# Nanobody changes at the surface of a PRD domain-containing protein

The target is a PRD domain-containing protein from Propionispira.

Target sequence: MKTKVLQQILRDASLDAEGNVLLKKTLDDIEEILIDTRNCIPDERYLAVGHHMAEVIKRAQRGEVLAKIDQDTEDQIEGSYKEKSRNILTSLKSLGDTTTSSSEIILLAIHLQCASNGF

Starting nanobody, numbered sequentially along the chain: QVQLVETGGGLVQPGGSLKLSCAASGSIFSVFGMGWYRQAPGKQRELVATMSAVGKPNSEDSVKGRFTISRDNAKNTVYLQMNSLKPEDTAVYYCNAVEYGYEIYDYWGQGTQVTVSS

Predicted complex (target, then binder):
């Protein structure tokens, strides 16, 4: 990941020290998932995924729970992206069990699938 | 925070074509499902076509084969190519976007008039 992009994500997120460590780790994992794409991933897609991961961490630190995501949206997500999302979110379980809720898995999976497919 | 900008409406003869455009601007870090709705005078707003957040298009049966939704992935912009226009297509066309970010947010454009008349 470009150093400028990572620094912008960290500035925008304004997380505590624990949050920054977790954010950096998960962004490294996400980059590995995205490295297989044939298309160059625009900086905007990395920023979007980074912004999303910062919000996941904030929700977990605050004990906040996402609204349910509808079944029609979930049905459009390839199972491989749900598994990748679950694996990333599992690395955040030190912040509590809400990080692996169904809605968190689905929402991150949307971001991963869109980034990989050039959306 | 997010603004939708619609263009491309106008007056056209029956059988003619128009291409509508809708760009989502502002905070562009989120994933959008986007779509087009229309409202004719005295009628309820109805769905015309959608482009889901994962890139799957869909159109209502009344416009299938005539209207095509497409998307510029880099710009969070959707288009509605309208061919073989009929007087019953006369309506205000609205862009809608559903933002998948911190929460799920719903946005609407101001609308663009499409008039199909001899």
């Amino acid at each position: 990941m470009k150093t400028k992009v990572l620094q912008q994500i960290l500035r925008d997120a304004s997380l505590d020290a624990e949050g920054n460590v977790l954010l950096k780790k998960t962004l490294d994992d996400i980059e590995e998932i995205l490295i297989d794409t044939r298309n160059c991933i625009p900086d905007e897609r990395y920023l979007a995924v980074g912004h999303h991961m910062a919000e996941v961490i904030k929700r977990a630190q605050r004990g906040e729970v996402l609204a349910k995501i509808d079944q029609d949206t979930e049905d459009q997500i390839e199972g491989s992206y749900k598994e990748k999302s679950r694996n990333i979110l599992t690395s955040l379980k030190s912040l509590g069990d809400t990080t692996t809720s169904s809605s968190e898995i689905i929402l991150l999976a949307i971001h991963l699938q869109c980034a990989s497919n050039g959306f | 925070q997010v603004q939708l900008v619609e263009t491309g409406g106008g007056l056209v003869q029956p059988g003619g074509s128009l291409k509508l455009s809708c760009a989502a601007s502002g905070s562009i870090f989120s994933v959008f499902g986007m779509g087009w709705y229309r409202q004719a005078p005295g009628k309820q707003r109805e769905l015309v076509a959608t482009m889901s957040a994962v890139g799957k298009p869909n159109s209502e049966d009344s416009v299938k084969g005539r209207f095509t939704i497409s998307r510029d992935n880099a710009k969070n912009t959707v288009y509605l190519q309208m061919n073989s226009l009929k007087p019953e297509d006369t309506a205000v066309y609205y862009c809608n976007a559903v933002e998948y970010g911190y929460e799920i947010y719903d946005y609407w454009g101001q609308g663009t008039q499409v008039t199909v008349s001899s």

Every structure and every statement about binding below comes from computation; no laboratory measurement of affinity supports any of it.

## CDR2 and the tip of CDR3

Trial 1 changed S to G at position 52 in CDR2 and G to D at position 101 in CDR3. The pair is predicted to bind worse than the starting design. S52 had made a hydrogen bond to the target's Q76, while G101 only grazed the target's L107. The variant's modelled placement was too uncertain to show new contacts. Glycine has no side chain with which to replace the serine's hydrogen bond, which may be part of the cost. The starting design remained the working design.

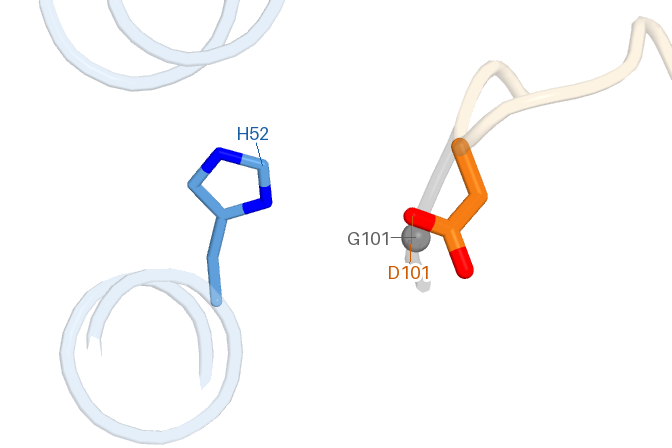
The change G to D at position 101, with the old side chain in gray, the new one in orange and the target's H52 in blue. Here and below, any dashes link polar atoms that lie close in one sampled model; a bond that most other predictions lack is treated as absent in the text.

Trial 2 changed G to Q at position 101 and Y to I at position 102, both in CDR3. This variant is a poorer predicted binder than the working design. Y102 had rested against the target's R59, and G101 had made its slight contact with L107. Again the model gave no dependable view of the replacements. Isoleucine is purely nonpolar, so it may suit the neighborhood of a charged arginine poorly. The working design was unchanged.

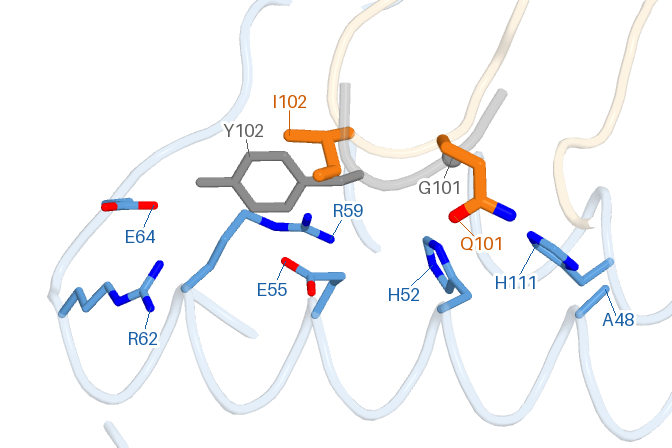
The changes Y to I at position 102 and G to Q at position 101, near the target's H52, R59, E64 and H111.

Trial 3 changed Y to D at position 102 and I to L at position 104, also in CDR3. Together they are predicted to diminish binding. The working design had Y102 against the target's R59 and I104 lightly touching I69; the variant's own contacts could not be read with confidence. An acid near an arginine might look attractive on charge alone, so the contacts do not explain this result, nor do they show which change mattered more. Neither was kept.

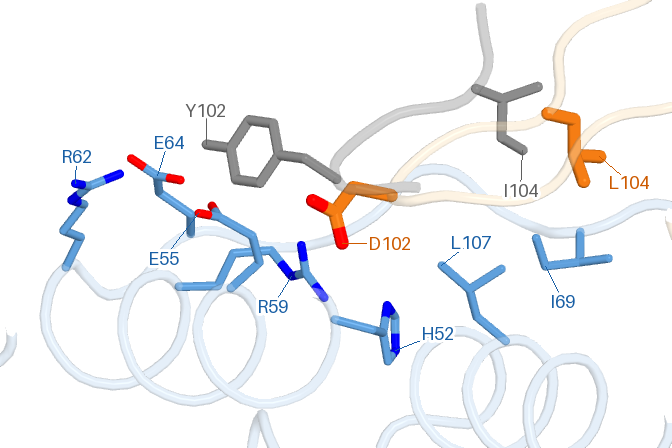
The changes Y to D at position 102 and I to L at position 104, near the target's R59, E64, I69 and L107.

Trial 4 changed S to N at position 52 and Y to T at position 102. This pair is predicted to bind better, and both changes were carried forward. N52 lost the hydrogen bond to the target's Q76, keeping only light contact with D72, T73 and Q76. T102 exchanged the tyrosine's contact with R59 for slight touches on R59, E64, V65, L66 and A67. Elsewhere, the binder's A53 came to rest on I110, I104 met A67, and the backbone of G101 hydrogen-bonded to the backbone of A67. The smaller threonine may have let CDR3 settle closer, though the trial does not separate it from N52.

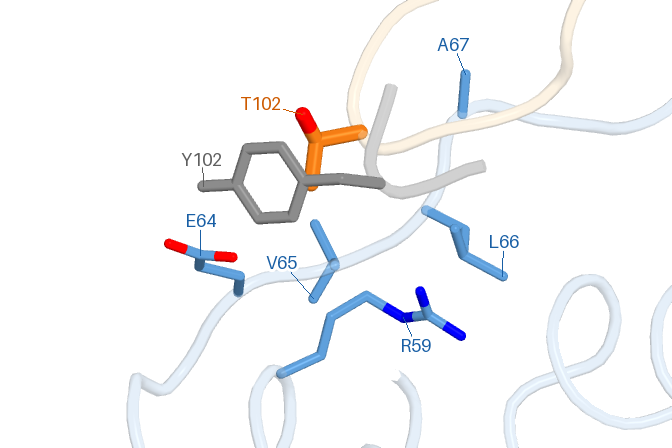
The change Y to T at position 102, with the old binder laid onto the new pose, near the target's R59, E64, V65, L66 and A67.

Trial 5 changed A to V at position 53 in CDR2 and G to I at position 101. The combination is predicted to bind much worse. In the working design, A53 lay on the target's I110 and the backbone of G101 was hydrogen-bonded to that of A67. The model could not place the variant reliably, so the fate of those contacts is unknown. A bulky, branched side chain in place of glycine may crowd the loop, but the valine was changed at the same time. The working design stood.

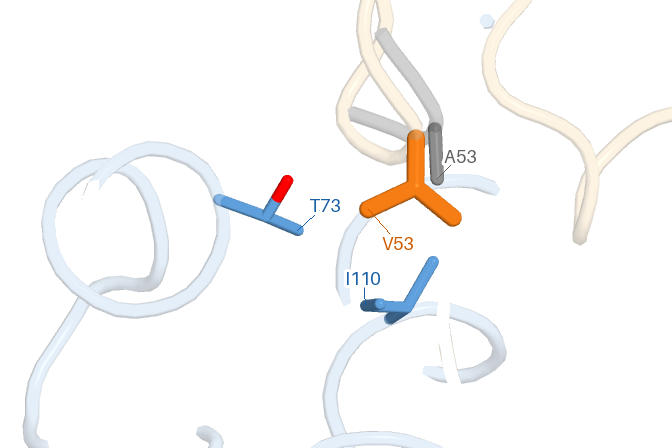
The change A to V at position 53, with the variant laid onto the earlier design's pose, near the target's T73 and I110.

## The CDR2 ridge and its CDR1 neighbors

Trial 6 changed A to V at position 53 and V to F at position 54, side by side in CDR2. The result is a better predicted binder, and both changes joined the working design. V53 kept the contact with the target's I110. V54 had touched Q76 and I110, whereas F54 reached Q76, I77, I110, Q113 and C114. The pose shifted: the binder's Y100 gained T73 and I110, and V31 moved from I110 and H111 to C114, while K56 lost Q76. The phenylalanine's larger nonpolar ring probably covers more of this surface, though the gain belongs to the pair.

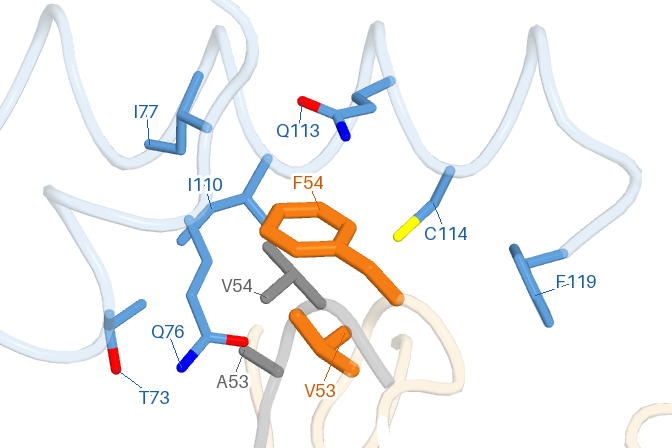
The changes V to F at position 54 and A to V at position 53, near the target's Q76, I77, I110, Q113 and C114.

Trial 7 changed I to L at position 28 in CDR1 and F to Y at position 54. The pair is predicted to be badly damaging. I28 had no steady contact with the target, while F54 held its broad contact with Q76, I77, I110, Q113 and C114. No trustworthy placement emerged for the variant. The hydroxyl that tyrosine adds may be unwelcome beside nonpolar residues such as I77 and I110. The working design kept I28 and F54.

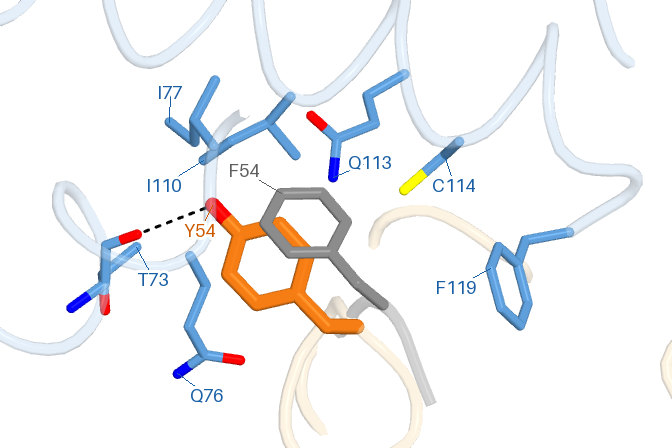
The change F to Y at position 54, near the target's Q76, I77, I110, Q113 and C114.

Trial 8 changed V to I at position 31 in CDR1 and N to S at position 52. The pair is predicted to be tolerated, with binding about the same. V31 had rested on the target's C114; I31 touched both H111 and C114. N52, which by now hydrogen-bonded to Q76 and lay against it, gave way to a serine that kept the hydrogen bond. Both replacements preserve the general character of the originals, which may be why little changed. Neither was carried forward.

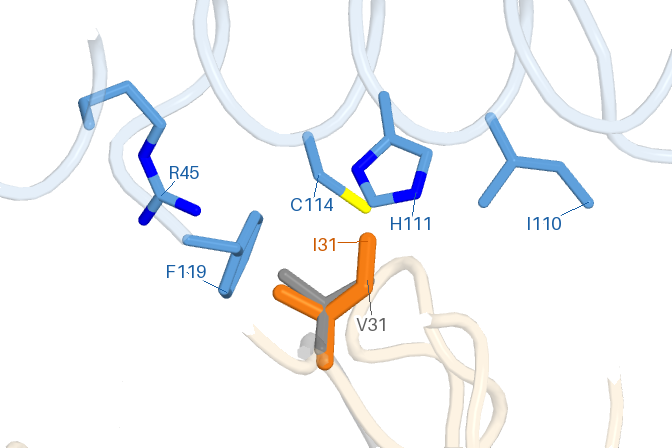
The change V to I at position 31, near the target's R45, I110, H111, C114 and F119.

Trial 9 changed N to I at position 52 and V to L at position 53. This variant is predicted to bind far more weakly. I52 still lay against the target's Q76 but lost the hydrogen bond, as a nonpolar side chain must. L53 left I110 for F119. The binder's F54 also turned to F119, giving up Q76 and I110, and E103 lost L66. Which change did more harm cannot be told. The working design was retained.

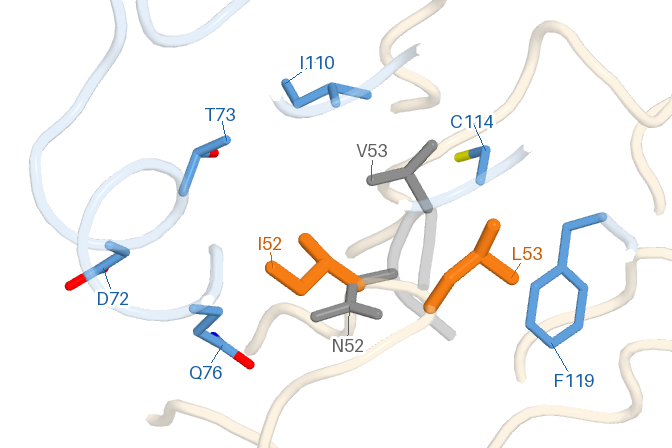
The changes V to L at position 53 and N to I at position 52, near the target's T73, Q76, I110, C114 and F119.

## Position 30 in CDR1, with CDR2 and CDR3 alongside

Trial 10 changed S to L at position 30 in CDR1 and N to S at position 52. Together they are predicted to boost binding, and both were carried forward. S30 had no steady contact; L30 lay against the target's E44 and R45, with its backbone hydrogen-bonded to R45. S52 kept the hydrogen bond to Q76, and the binder's Y100 gained one to D70. F29 lost L47, A48 and H51 in exchange. Leucine's larger side chain offers contact surface that serine lacks. The same change at position 52 had made little difference beside I31, which hints at L30 as the main contributor without proving it.

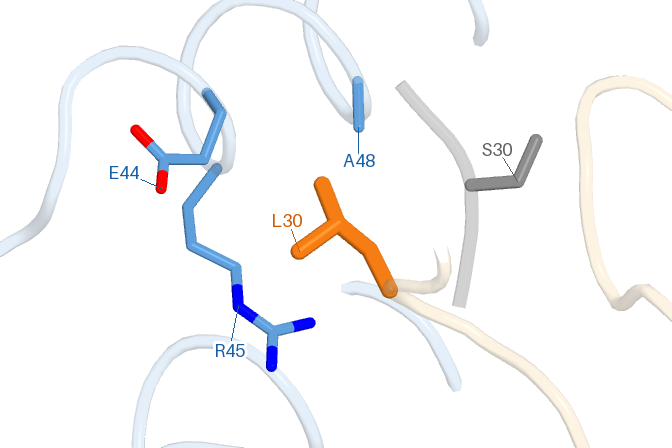
The change S to L at position 30, with the old binder laid onto the new pose, near the target's E44, R45 and A48.

Trial 11 changed K to S at position 56 in CDR2 and G to M at position 101. The pair is predicted to bind much worse. K56 had rested along the target's Q76, which S56 scarcely reached. M101 kept the backbone hydrogen bonds to H52 and H111 and added side-chain contact with H111. Meanwhile the binder's L30 lost R45 and Y100 lost T73. Serine is much shorter than lysine, which plausibly explains the lost contact at Q76, but the contributions of the two changes remain mixed. The working design did not change.

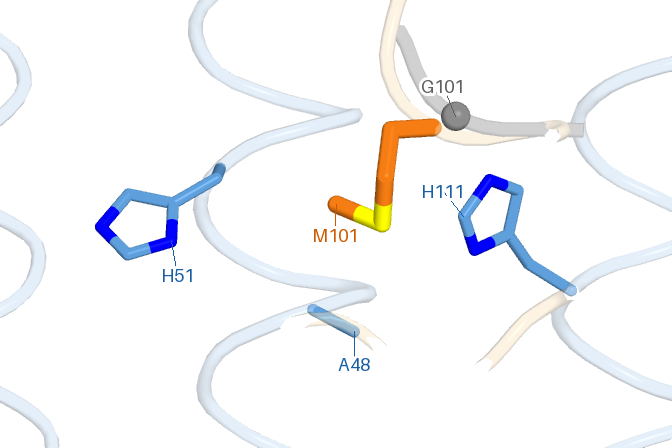
The change G to M at position 101, near the target's A48, H51 and H111.

Trial 12 changed L to I at position 30 and Y to T at position 100 in CDR3. Predicted binding fell sharply. Y100 had been hydrogen-bonded to the target's D70 and T73, had lain against T73, L107 and I110, and had made a backbone hydrogen bond to H111. L30 held E44 and R45. The variant's contacts could not be resolved. Threonine has no aromatic ring to cover L107 and I110, a likely handicap, although the change at position 30 may have contributed. Both original residues stayed.

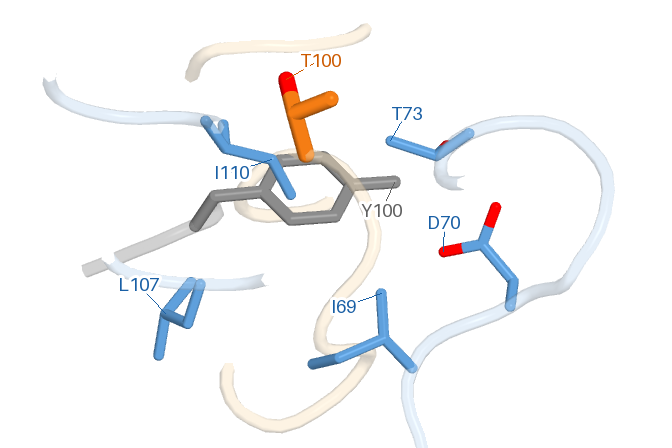
The change Y to T at position 100, with the variant laid onto the earlier design's pose, near the target's I69, D70, T73, L107 and I110.

Trial 13 changed L to K at position 30 and Y to K at position 100. The double change is a far poorer predicted binder. K30 found no steady contact. K100 formed a salt bridge with the target's D70 and kept T73, but lost L107, I110 and the backbone hydrogen bond to H111. In the shifted pose, the binder's F29 regained L47, A48 and H51, while G101 lost its hydrogen bonds to H52 and H111, and T102 lost E55. The new charge attraction apparently did not repay the lost nonpolar contact. The working design held.

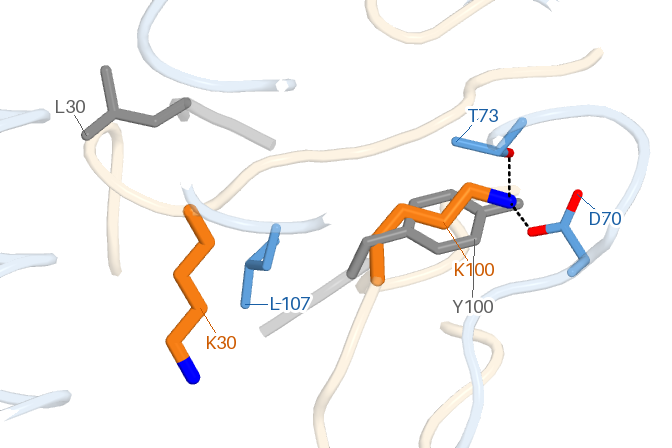
The changes Y to K at position 100 and L to K at position 30, with the old binder laid onto the new pose, near the target's D70, T73 and L107.

## Positions 54 and 100, with their neighbors

Trial 14 changed F to V at position 54 and Y to F at position 100. It is predicted to bind far worse. V54 made only light contact with the target's Q76, I77, Q113 and F119, well short of the phenylalanine's hold. F100 kept T73, L107, I110 and the backbone hydrogen bond to H111, but without a hydroxyl it could not hydrogen-bond to D70 and T73. Both losses are plausible causes, and the trial cannot weigh them. Neither change was adopted.

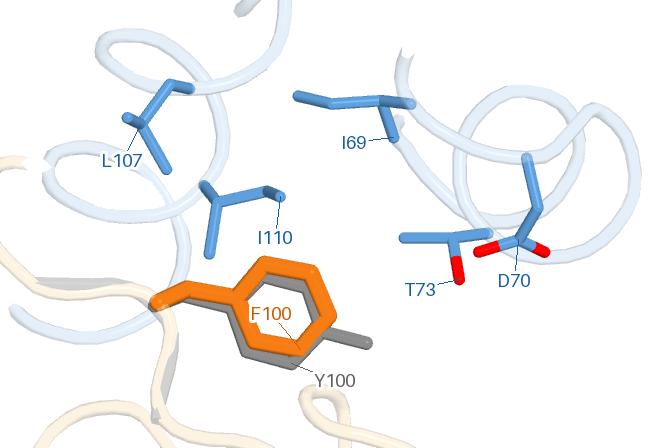
The change Y to F at position 100, near the target's I69, D70, T73, L107 and I110.

Trial 15 changed Y to H at position 100 and G to Y at position 101. These neighboring changes are predicted to be severely damaging. They replaced the tyrosine that joined the target's D70, T73, L107 and I110, and the glycine whose backbone hydrogen-bonded to H52 and H111. The model could not settle on a placement. Adding a large ring where there had been no side chain may crowd the loop, but histidine's share is unknown. The working design was left alone.

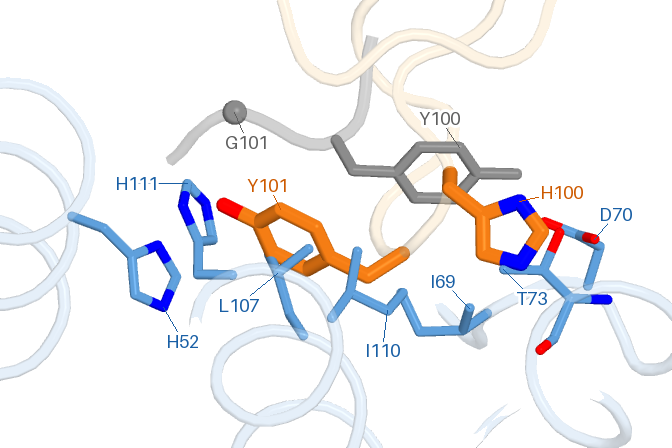
The changes Y to H at position 100 and G to Y at position 101, with the variant laid onto the earlier design's pose, near the target's H52, D70, T73, L107 and H111.

Trial 16 changed S to T at position 52 and V to A at position 53. The pair is predicted to diminish binding greatly. T52 kept the hydrogen bond to the target's Q76 and also lay against it, so nothing was visibly lost there. A53 no longer held I110, and the binder's L30 lost E44 and its backbone hydrogen bond to R45. Alanine's smaller nonpolar surface may be the weakness, though A53 did reach I110 in an earlier pose. S52 and V53 were retained.

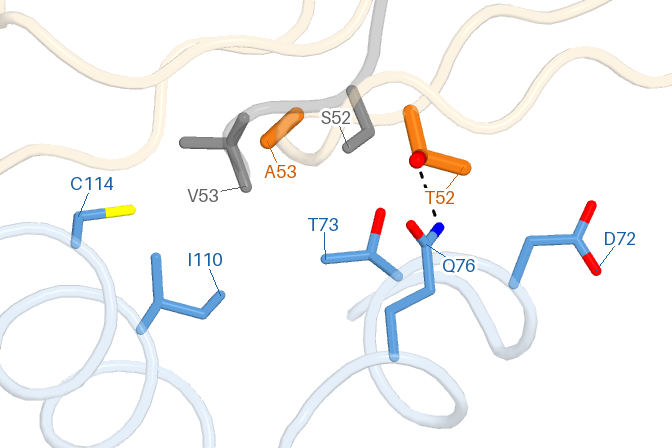
The changes V to A at position 53 and S to T at position 52, near the target's T73, Q76, I110 and C114.

Trial 17 changed L to A at position 30 and F to I at position 54. This variant is predicted to bind more weakly. A30 made no steady contact, and I54 kept only the target's Q76 and C114. The pose moved: the binder's F29 gained E44 and A48, and Y100 gained I69 but lost its hydrogen bond to D70 and its contacts with T73 and I110. Two smaller side chains probably left less surface covered. The working design persisted.

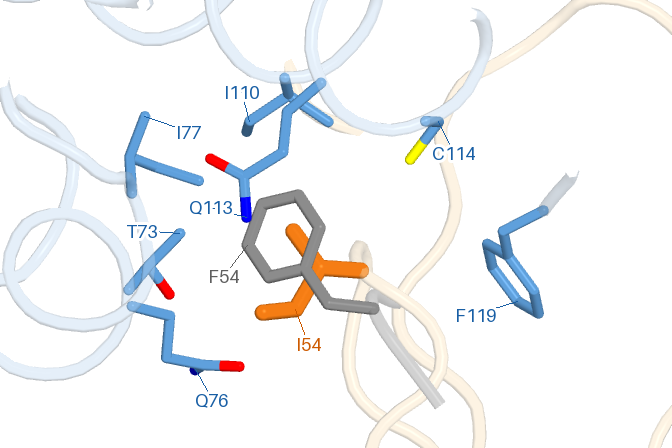
The change F to I at position 54 (made with L to A at position 30), near the target's Q76, I77, I110, Q113 and C114.

Trial 18 changed F to I at position 54 and Y to K at position 100. Together they are predicted to weaken binding severely. I54 kept only the target's Q76, and K100 only a salt bridge with D70. With the pose shifted, the binder's F32 found I69 and L107 and F29 found E55, but L30 lost both E44 and R45. As before, a charged contact with D70 seems a poor exchange for the tyrosine's wider set. The changes were not carried forward.

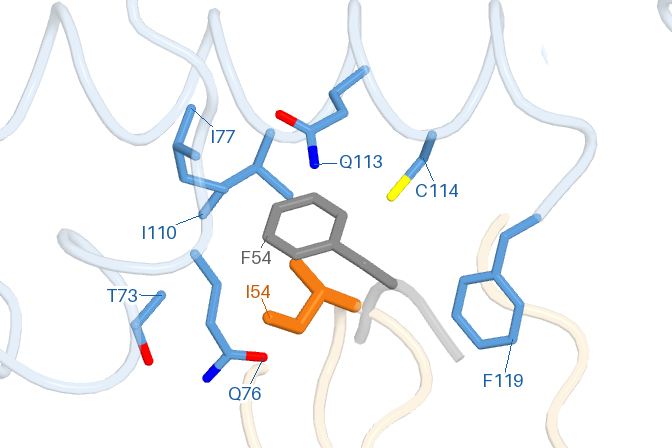
The change F to I at position 54 (made with Y to K at position 100), near the target's Q76, I77, I110, Q113 and C114.

## The overall best design

The best design was the one reached in trial 10. It differs from the start by L30, V53, F54 and T102, with position 52 back to serine, and is predicted to bind far better than the starting nanobody.

Final sequence: QVQLVETGGGLVQPGGSLKLSCAASGSIFLVFGMGWYRQAPGKQRELVATMSVFGKPNSEDSVKGRFTISRDNAKNTVYLQMNSLKPEDTAVYYCNAVEYGTEIYDYWGQGTQVTVSS

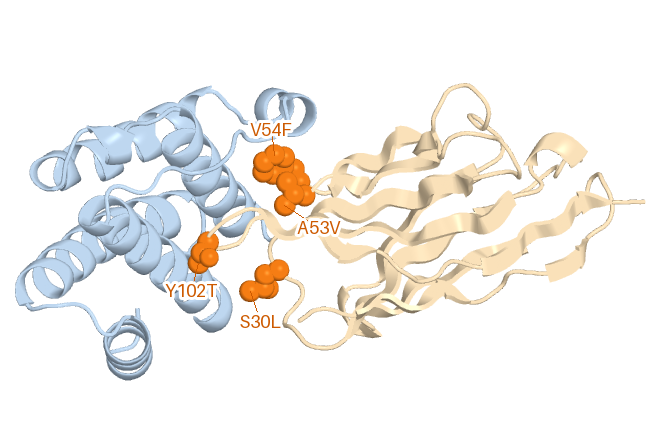
The whole final complex, with the target in pale blue, the binder in pale orange and the side chains that differ from the start as orange spheres.

## What this target wants from a binder

The predictions favor a broad nonpolar contact from CDR2. Position 54 favors phenylalanine over the target's I77, I110 and C114; tyrosine, valine and isoleucine all appeared in poorer variants. Beside it, valine at 53 suits I110, while alanine and leucine did less well there. Position 52 favors a small polar residue that hydrogen-bonds to Q76. Serine and asparagine both served, but threonine kept that bond in a much poorer pair, so the bond alone is not enough.

In CDR3, position 100 favors tyrosine, which combines a ring for L107 and I110 with hydrogen bonds to D70 and T73. Phenylalanine lacked those bonds, lysine lost the nonpolar contacts, and threonine and histidine also fared badly. Glycine is the safest choice at 101, since all five replacements tried there came with poorer predictions. At 102, threonine is favored over isoleucine or aspartate.

In CDR1, position 30 favors leucine against E44 and R45; isoleucine, lysine and alanine all appeared in losing pairs. Position 31 seems to accept valine or isoleucine. Lysine at 56 is worth keeping, on the evidence of a single paired trial.

The things to avoid are trimming the side chains at 54 and 100, trading the tyrosine for a charge aimed at D70, and adding bulk at 101. Because every trial altered two positions at once, these are preferences drawn from recurring patterns, not isolated effects.